An isoleucine on an exposed strand sat at the center of this site, where a strand and a helix of a 77-residue minibinder met its target, a DUF1735 domain-containing protein from Hymenobacter.

Target sequence: MKFNATLSLLLGLTLAFTAGCDKDDREQTPEPLPEPAVTYSRSIIYQDNGQHRDTTFQAKQLEAYVTQSAQSLSVGVQPATTTEGINFALDRTKLPATLTGSYTLRTIGNRTLDADVNYYYDLPESRGGGTVIYPSSMQYVTGSFAISSYDAKRQLLSGTYTATLTGASDPTVAYSTFPKRKCDITVTGTFTNVPLKQVE

Starting binder: MSDDDTLTLYRVENELVARVPLPDGSVRYVYLDFDPDADTVEQVARFLVGRYGVPLNEDSLERAVAGEVTGRRPFRR

Modelled complex:
Amino acid sequence: MKFNATLSLLLGLTLAFTAGCDKDDREQTPEPLPEPAVTYSRSIIYQDNGQHRDTTFQAKQLEAYVTQSAQSLSVGVQPATTTEGINFALDRTKLPATLTGSYTLRTIGNRTLDADVNYYYDLPESRGGGTVIYPSSMQYVTGSFAISSYDAKRQLLSGTYTATLTGASDPTVAYSTFPKRKCDITVTGTFTNVPLKQVE
Amino acid sequence: MSDDDTLTLYRVENELVARVPLPDGSVRYVYLDFDPDADTVEQVARFLVGRYGVPLNEDSLERAVAGEVTGRRPFRR
């Protein structure tokens, strides 16, 4: 039995495995990606007296995500603290390969439109805690969602949105609070060069 | 996968509630107002799984889609 040759081959194989793990590193990072930019403003206007609860977050406080599967392209924007947010979901099977376009928002009574809308609001523990969600299938929704550009080489998506939920229950009070005040919730913003993540 | 580790949907009277176990061991409750139909239940479930990254209890989804009332509100917050 030739121990020296066998041992040298085993050592070389181990080193080759370690070195082989780096074969694509340079091709995956040829140039820096542009920095994402996000805006998000939300107004709440109470129907009973016109009172406002308006918030505009600074860009450094925001995050956005874009995820894609065989069935869905989803875009979300929220503060990093996750105190609220909005999500738009499109049927991927009905989208052009370029993804760009203006998409209509689904609303109660009309599910033939393009995008599902989900608004959500997290209550602090001092106000009962938990999350209230407002899906477009149960809300009167108006507005627009547009994908203005898709960089397929870098997998970056950019676009704009506005969504108004008319006659929503007040998201700022505990879910069990009755009677609930009705309000109009408007969320408006932009997302620029957000990485598209493939999910399965 | 145990029920404690999965996102579980409940119908409580005419409301939908999701119990979401979080990585820190706490539980988040998500409330949907008033009597959702099957497509709404599926839309909300899919959104919540994506938002929280927690696997879905499929039996609870099937019962919620079917409109089955599973009793009073799940668990303390």
């Amino acid at each position: 039995m030739k121990f020296n040759a066998t041992l040298s081959l085993l050592l070389g194989l181990t080193l080759a495995f370690t070195a082989g793990c780096d074969k694509d590193d340079r091709e995956q990072t040829p140039e820096p990606l542009p920095e994402p930019a996000v805006t998000y403003s939300r107004s709440i206007i109470y129907q009973d007296n016109g009172q406002h609860r308006d918030t505009t977050f600074q860009a450094k406080q925001l995050e956005a995500y874009v995820t894609q599967s065989a069935q869905s392209l989803s875009v979300g924007v929220q503060p990093a603290t996750t105190t609220e947010g909005i999500n738009f979901a499109l049927d991927r099977t009905k989208l052009p390969a370029t993804l760009t376009g203006s998409y209509t928002l689904r609303t109660i009574g009309n599910r033939t439109l393009d995008a599902d809308v989900n608004y959500y609001y997290d209550l602090p523990e001092s106000r009962g805690g938990g999350t209230v969600i407002y899906p477009s299938s149960m809300q009167y929704v108006t507005g627009s969602f547009a994908i203005s550009s898709y960089d397929a080489k870098r997998q970056l998506l950019s676009g704009t949105y506005t969504a108004t939920l008319t006659g929503a229950s007040d998201p700022t009070v505990a879910y069990s609070t009755f009677p609930k005040r009705k309000c109009d919730i408007t969320v408006t913003g932009t997302f620029t060069n957000v990485p598209l993540k493939q999910v399965e | 996968m145990s029920d404690d580790d999965t996102l579980t949907l409940y119908r409580v009277e005419n409301e939908l509630v999701a119990r979401v176990p979080l990585p820190d061991g706490s539980v988040r409750y998500v409330y949907l107002d008033f009597d959702p139909d099957a497509d709404t239940v599926e839309q909300v479930a899919r959104f919540l799984v994506g938002r929280y990254g927690v696997p879905l209890n499929e039996d609870s989804l099937e019962r919620a889609v079917a409109g089955e009332v599973t009793g009073r509100r799940p668990f303390r917050r």

All structures and binding outcomes here came from prediction, and none was measured.

That isoleucine was the target's Ile133. The binder's third strand paired with it and with Thr131 through backbone hydrogen bonds, while the binder's first helix lay across target residues Asn118, Tyr120, Ile133, Pro135 and Met138. Each variant was built on the best design so far, called the parent, and compared with it.

## Variant 1: T40A

Were the binder to take on T40A, the predicted result would be improved binding. In the first helix, Thr40 had hydrogen-bonded to the target's Arg111 and Ser137 and rested against Met138. Alanine kept only the Met138 contact, and binder Asp37 lost its salt bridge to Arg111. However, binder Gln43 gained a hydrogen bond to the target's Val117 backbone and packing against Asn118 and Pro135, suggesting that the smaller side chain let the helix settle. This variant became the parent.

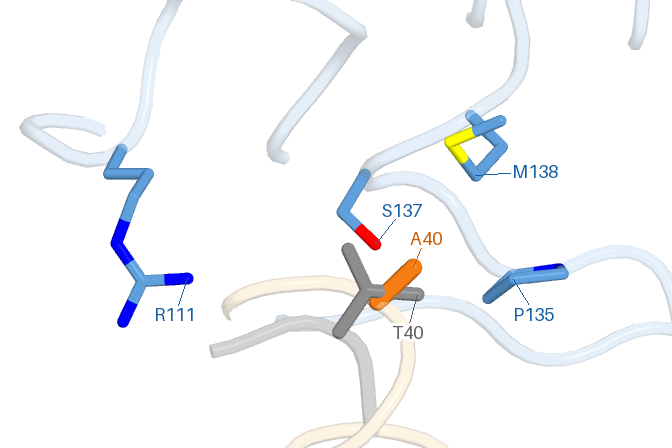
T40A, with the old side chain in gray, the new one in orange, and target residues Arg111, Pro135, Ser137 and Met138 in blue. These views use one predicted model apiece and draw its polar contacts as dashes; the text follows the consensus of the predictions, so the two can differ.

## Variant 2: Y31K, D37S, R51I, R77Q

With Y31K, D37S, R51I and R77Q included, the binder was expected to underperform the parent. Tyr31 had paired with the target's Thr131 and Ile133 and leaned on Tyr175, whereas lysine only grazed Gly130 and Thr131. Binder position 51 traded a hydrogen bond to target Gln78 for contact with Tyr65, and the two loop replacements made little or no contact. The binder shifted and lost strand pairing, a plausible cause that could not be traced to one replacement.

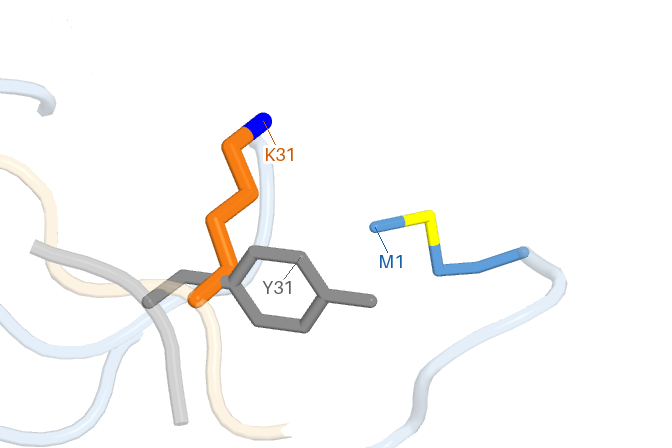
Y31K, with the old binder overlaid on the new pose and target Met1 drawn.

## Variant 3: D33E, R46N, F47R

Judged against the parent, D33E, R46N and F47R conferred greatly diminished binding in the model. Helix residue Phe47 had nestled among the target's Asn87, Asn118, Tyr120 and Ile133. Arginine hydrogen-bonded to target Tyr65 but let go of Tyr120 and Ile133, and binder Gln43 lost its hold on Asn118. Binder Glu33 formed a salt bridge with target Lys180, and R46N removed a positive charge near target Arg111, but these electrostatic gains apparently could not repay the losses.

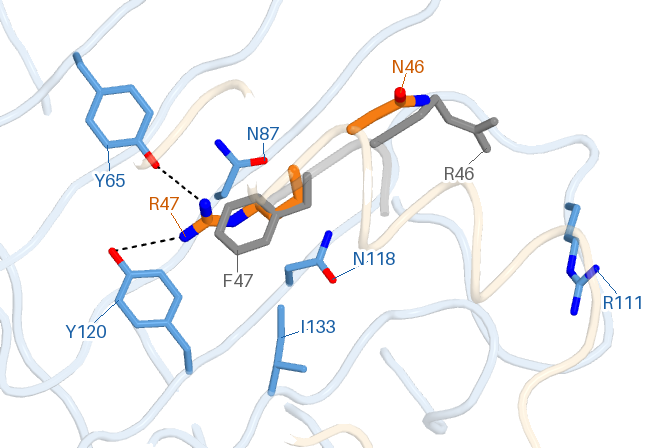
F47R and R46N, with target Tyr65, Asn87, Arg111, Asn118, Tyr120 and Ile133.

## Variant 4: A40E

A40E, within the binding helix, strongly disfavored predicted binding. Glutamate kept alanine's contact with the target's Met138 and added a salt bridge to Arg111. Meanwhile, binder Gln43 lost its hydrogen bonds to target Val117 and Asn118, along with its packing on the latter. A long side chain at position 40 probably displaced this neighbor, one helical turn away, at a cost greater than the salt bridge was worth.

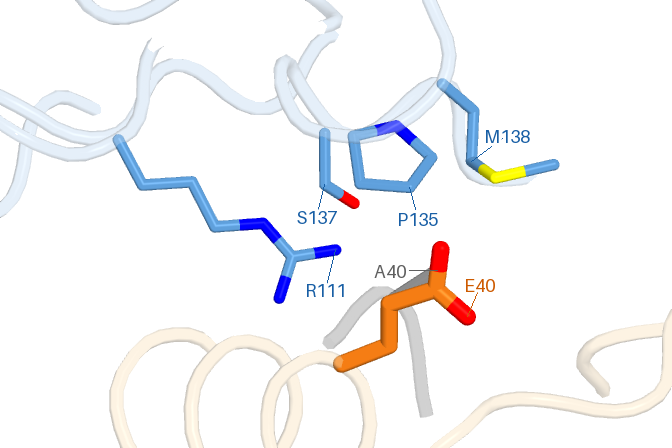
A40E, with target Arg111, Pro135, Ser137 and Met138.

## Variant 5: A40N, V44G, F47V

Were the binder to adopt A40N, V44G and F47V, the computed result would be a large loss of binding. In the parent, these helix positions covered a target surface that included Met138, Pro135, Ile133 and Tyr120. The variant could not be placed reliably, so its contacts were unknown. Glycine and valine both removed nonpolar bulk, and glycine tends to destabilize helices, either of which could have contributed.

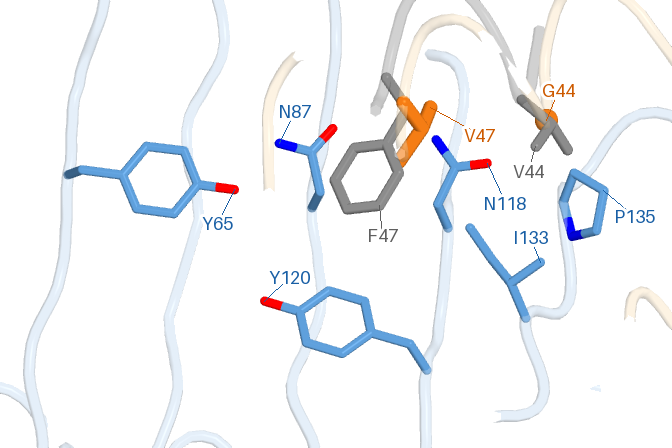
F47V and V44G, with target Tyr65, Asn87, Asn118, Tyr120, Ile133 and Pro135.

## Variant 6: G71P

With G71P included, the binder was predicted to track the parent closely. Neither glycine nor proline at this loop position made lasting contact with the target. Elsewhere, binder Arg76 gained a salt bridge to target Glu125, and binder Arg46 no longer sat near target Arg111, without evident benefit. The parent was retained.

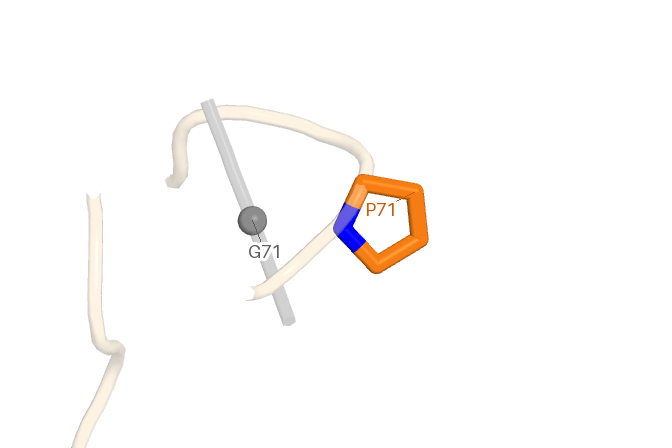
G71P, with the old binder overlaid on the new pose and no target residue near enough to draw.

## Variant 7: Y29F, V30F, Y31R, F47L

Compared with the parent, Y29F, V30F, Y31R and F47L conferred much weaker predicted binding. The three strand positions kept their contacts, including the backbone pairing. In the helix, Leu47 failed to reach target Tyr120 as phenylalanine had, and binder Val44 came away from target Pro135. Looser helix packing was a reasonable explanation, although the strand replacements could not be cleared of blame.

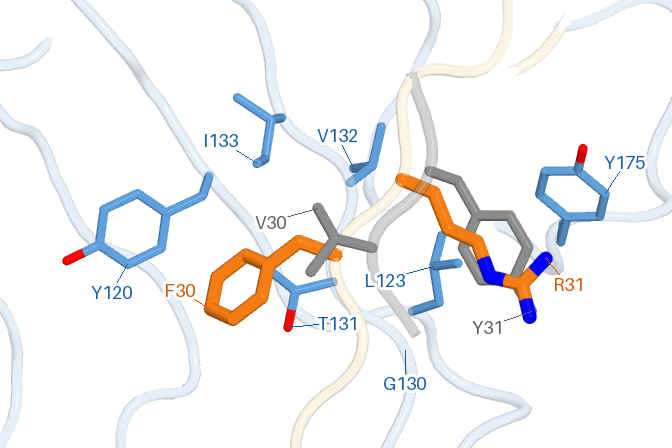
Y31R and V30F, with target residues including Tyr120, Thr131, Ile133 and Tyr175.

## Variant 8: A40M, V44F, F47Q

Together, A40M, V44F and F47Q on the helix's binding face heavily disfavored modelled binding. Met40 lay against target Pro135 instead of Met138, Phe44 kept target Ile133 but lost Pro135, and Gln47 lost Ile133. The binder moved, and its Tyr29 no longer paired with target Thr131. The added bulk at positions 40 and 44 may have pushed it out of place.

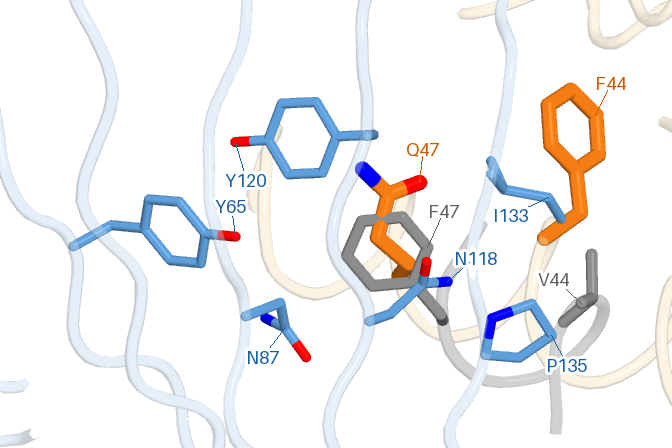
F47Q and V44F, with target Tyr65, Asn87, Asn118, Tyr120, Ile133 and Pro135.

## Variant 9: F47N

Were the binder to take on F47N alone, the expected result would be a loss of binding. Asparagine still touched the target's Asn87, Asn118 and Tyr120, and even added hydrogen bonds to Asn87 and Tyr120, but it fell short of Ile133. By isolating position 47, this variant suggested that a broad nonpolar ring served the site better than a small polar group.

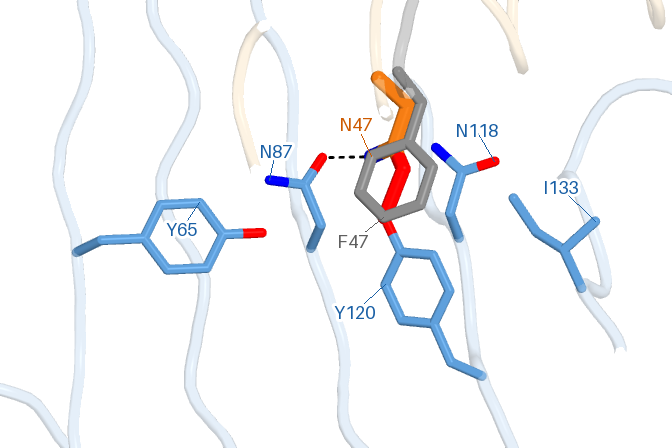
F47N, with target Tyr65, Asn87, Asn118, Tyr120 and Ile133.

## Variant 10: Y29T

Carrying Y29T, the binder was computed to stay about level with the parent. Its placement shifted, yet threonine preserved the backbone hydrogen bond to target Thr131. This strand position seemed to work through its main chain, which would explain why the ring was dispensable. The replacement was not kept.

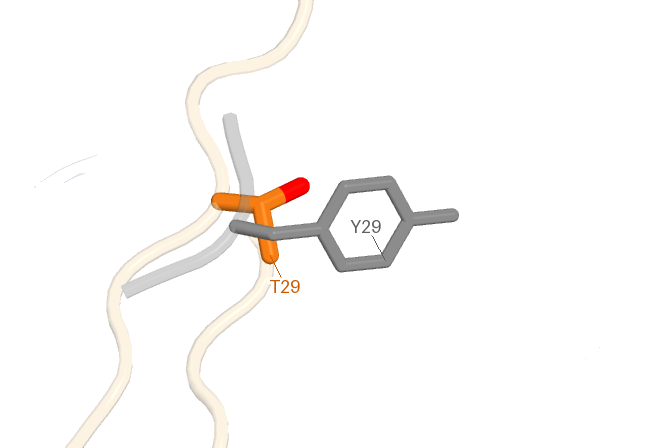
Y29T, with no target residue near enough to draw.

## Variant 11: V30N

Judged against the parent, V30N conferred essentially no change in predicted binding. Asparagine, close to valine in size, lay against the same target residues, Thr131 and Ile133. Binder Leu48 also gained contact with Ile133, perhaps offsetting the strand's added polarity. Valine stayed in the parent.

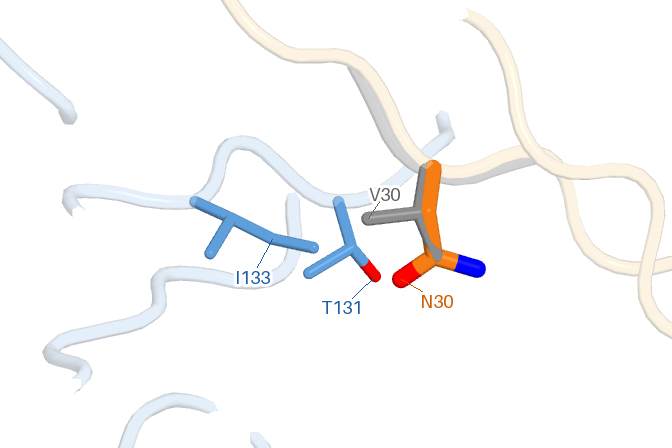
V30N, with target Thr131 and Ile133.

## Variant 12: Y31F, F34E, R76L

Y31F in the pairing strand, with F34E and R76L in loops, favored predicted binding. Phe31 kept tyrosine's backbone bonds to the target's Thr131 and Ile133 and its packing against Tyr175, so the hydroxyl appeared unnecessary. Glu34 only brushed target Met138 and Lys182, and position 76 still had no stable contact. The contacts did not explain the gain. All three replacements passed into the new parent.

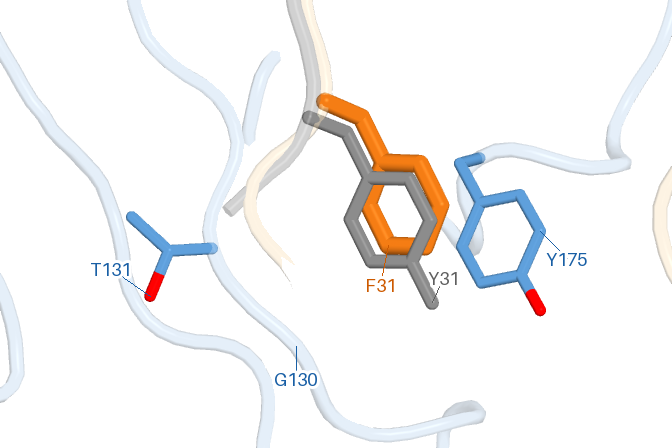
Y31F, with target Gly130, Thr131 and Tyr175.

## Variant 13: L61Y, G71P, R73P, P74E

As long as L61Y, G71P, R73P and P74E were included, the binder was predicted to outbind the parent. None of these positions, in the second helix and a later loop, engaged the target consistently in either design, and binder Arg28 lost a salt bridge to target Asp122. An effect on the binder's own fold was possible, but the contacts offered no explanation, and G71P alone had been neutral earlier. All four were carried forward.

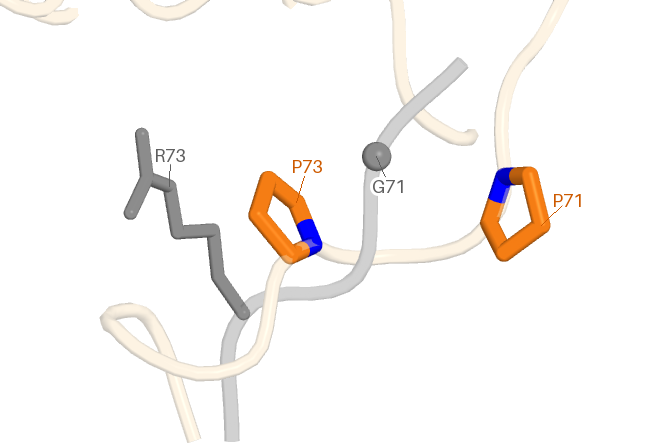
R73P and G71P, with the old binder overlaid on the new pose and no target residue near enough to draw.

## Variant 14: L32H

Were the binder to adopt L32H, the modelled result would be weaker binding. Strand residue Leu32 had rested on target Pro135. Histidine kept that contact, reached Met138 and hydrogen-bonded to the Ile133 backbone, so the contacts alone did not account for the loss. Partly burying a polar ring beside these nonpolar target residues may have cost more than it returned. Leucine was retained.

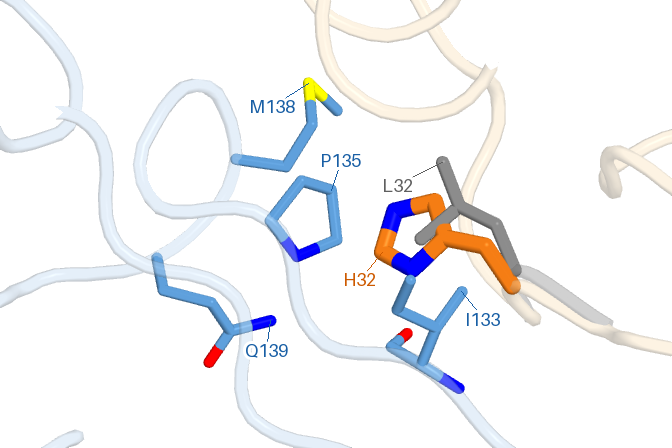
L32H, with target Ile133, Pro135, Met138 and Gln139.

## Variant 15: E15L, D33E, D35E, R51D

Set against the parent, E15L, D33E, D35E and R51D conferred sharply diminished predicted binding. Helix residue Arg51 had hydrogen-bonded to the target's Gln78, lain against Tyr120 and formed a salt bridge with Asp122. Aspartate exchanged all that for a hydrogen bond to Tyr65, and binder Gln43 lost its packing on target Asn118. Binder Leu15 and Glu33 gained packing against target Tyr175, while Glu35 stayed peripheral. The charge reversal near Asp122 was a likely cause, though it was never tested alone.

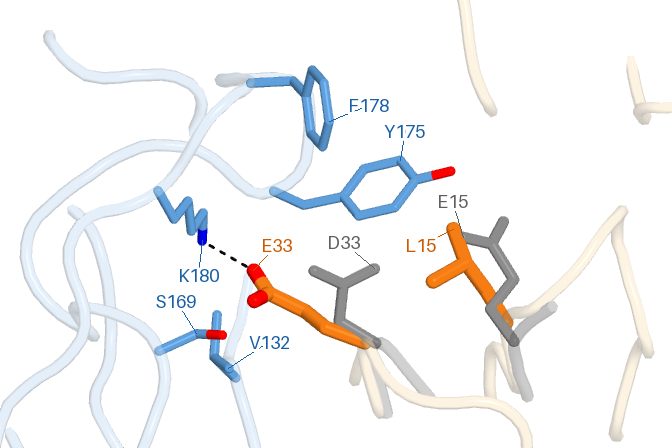
D33E and E15L, with target Val132, Ser169, Tyr175, Phe178 and Lys180.

## The final design and the target's preferences

Variant 13 was the best design overall and was predicted to bind far better than the start. It carried Y31F, F34E, T40A, L61Y, G71P, R73P, P74E and R76L.

Final binder: MSDDDTLTLYRVENELVARVPLPDGSVRYVFLDEDPDADAVEQVARFLVGRYGVPLNEDSYERAVAGEVTPRPEFLR

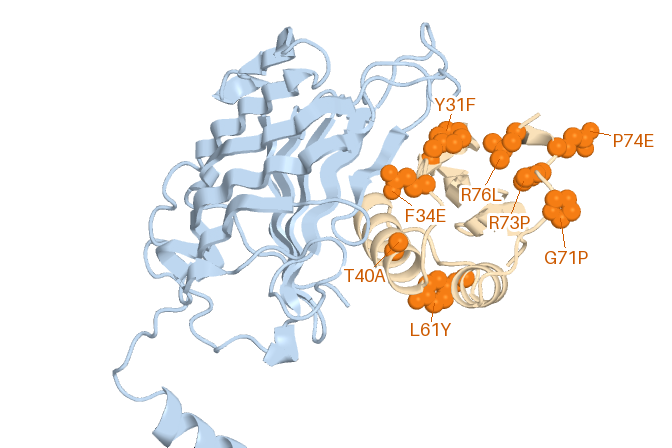
The final complex, with the target in pale blue, the binder in pale orange and side chains that differ from the start as orange spheres.

The predictions favored a binder strand whose positions 29 and 31 paired with the backbone of target Thr131 and Ile133. Binder positions 29 and 30 each tolerated a small polar replacement, while the best design had an aromatic ring at 31 against target Tyr175. At 32, beside target Pro135, leucine did better than histidine.

On the binder's helix, they favored a small residue at 40 against target Met138, with Gln43 bonded to target Val117 and Asn118, and phenylalanine at 47 spanning target Tyr120 and Ile133. A compact valine at 44 and an arginine at 51 near target Asp122 also looked worth keeping, though both were changed only in combinations.

The predictions argued against a long side chain at 40, a polar one at 47, and combinations that disturbed the strand pairing. At these helix positions, a new salt bridge or hydrogen bond did not make up for lost packing.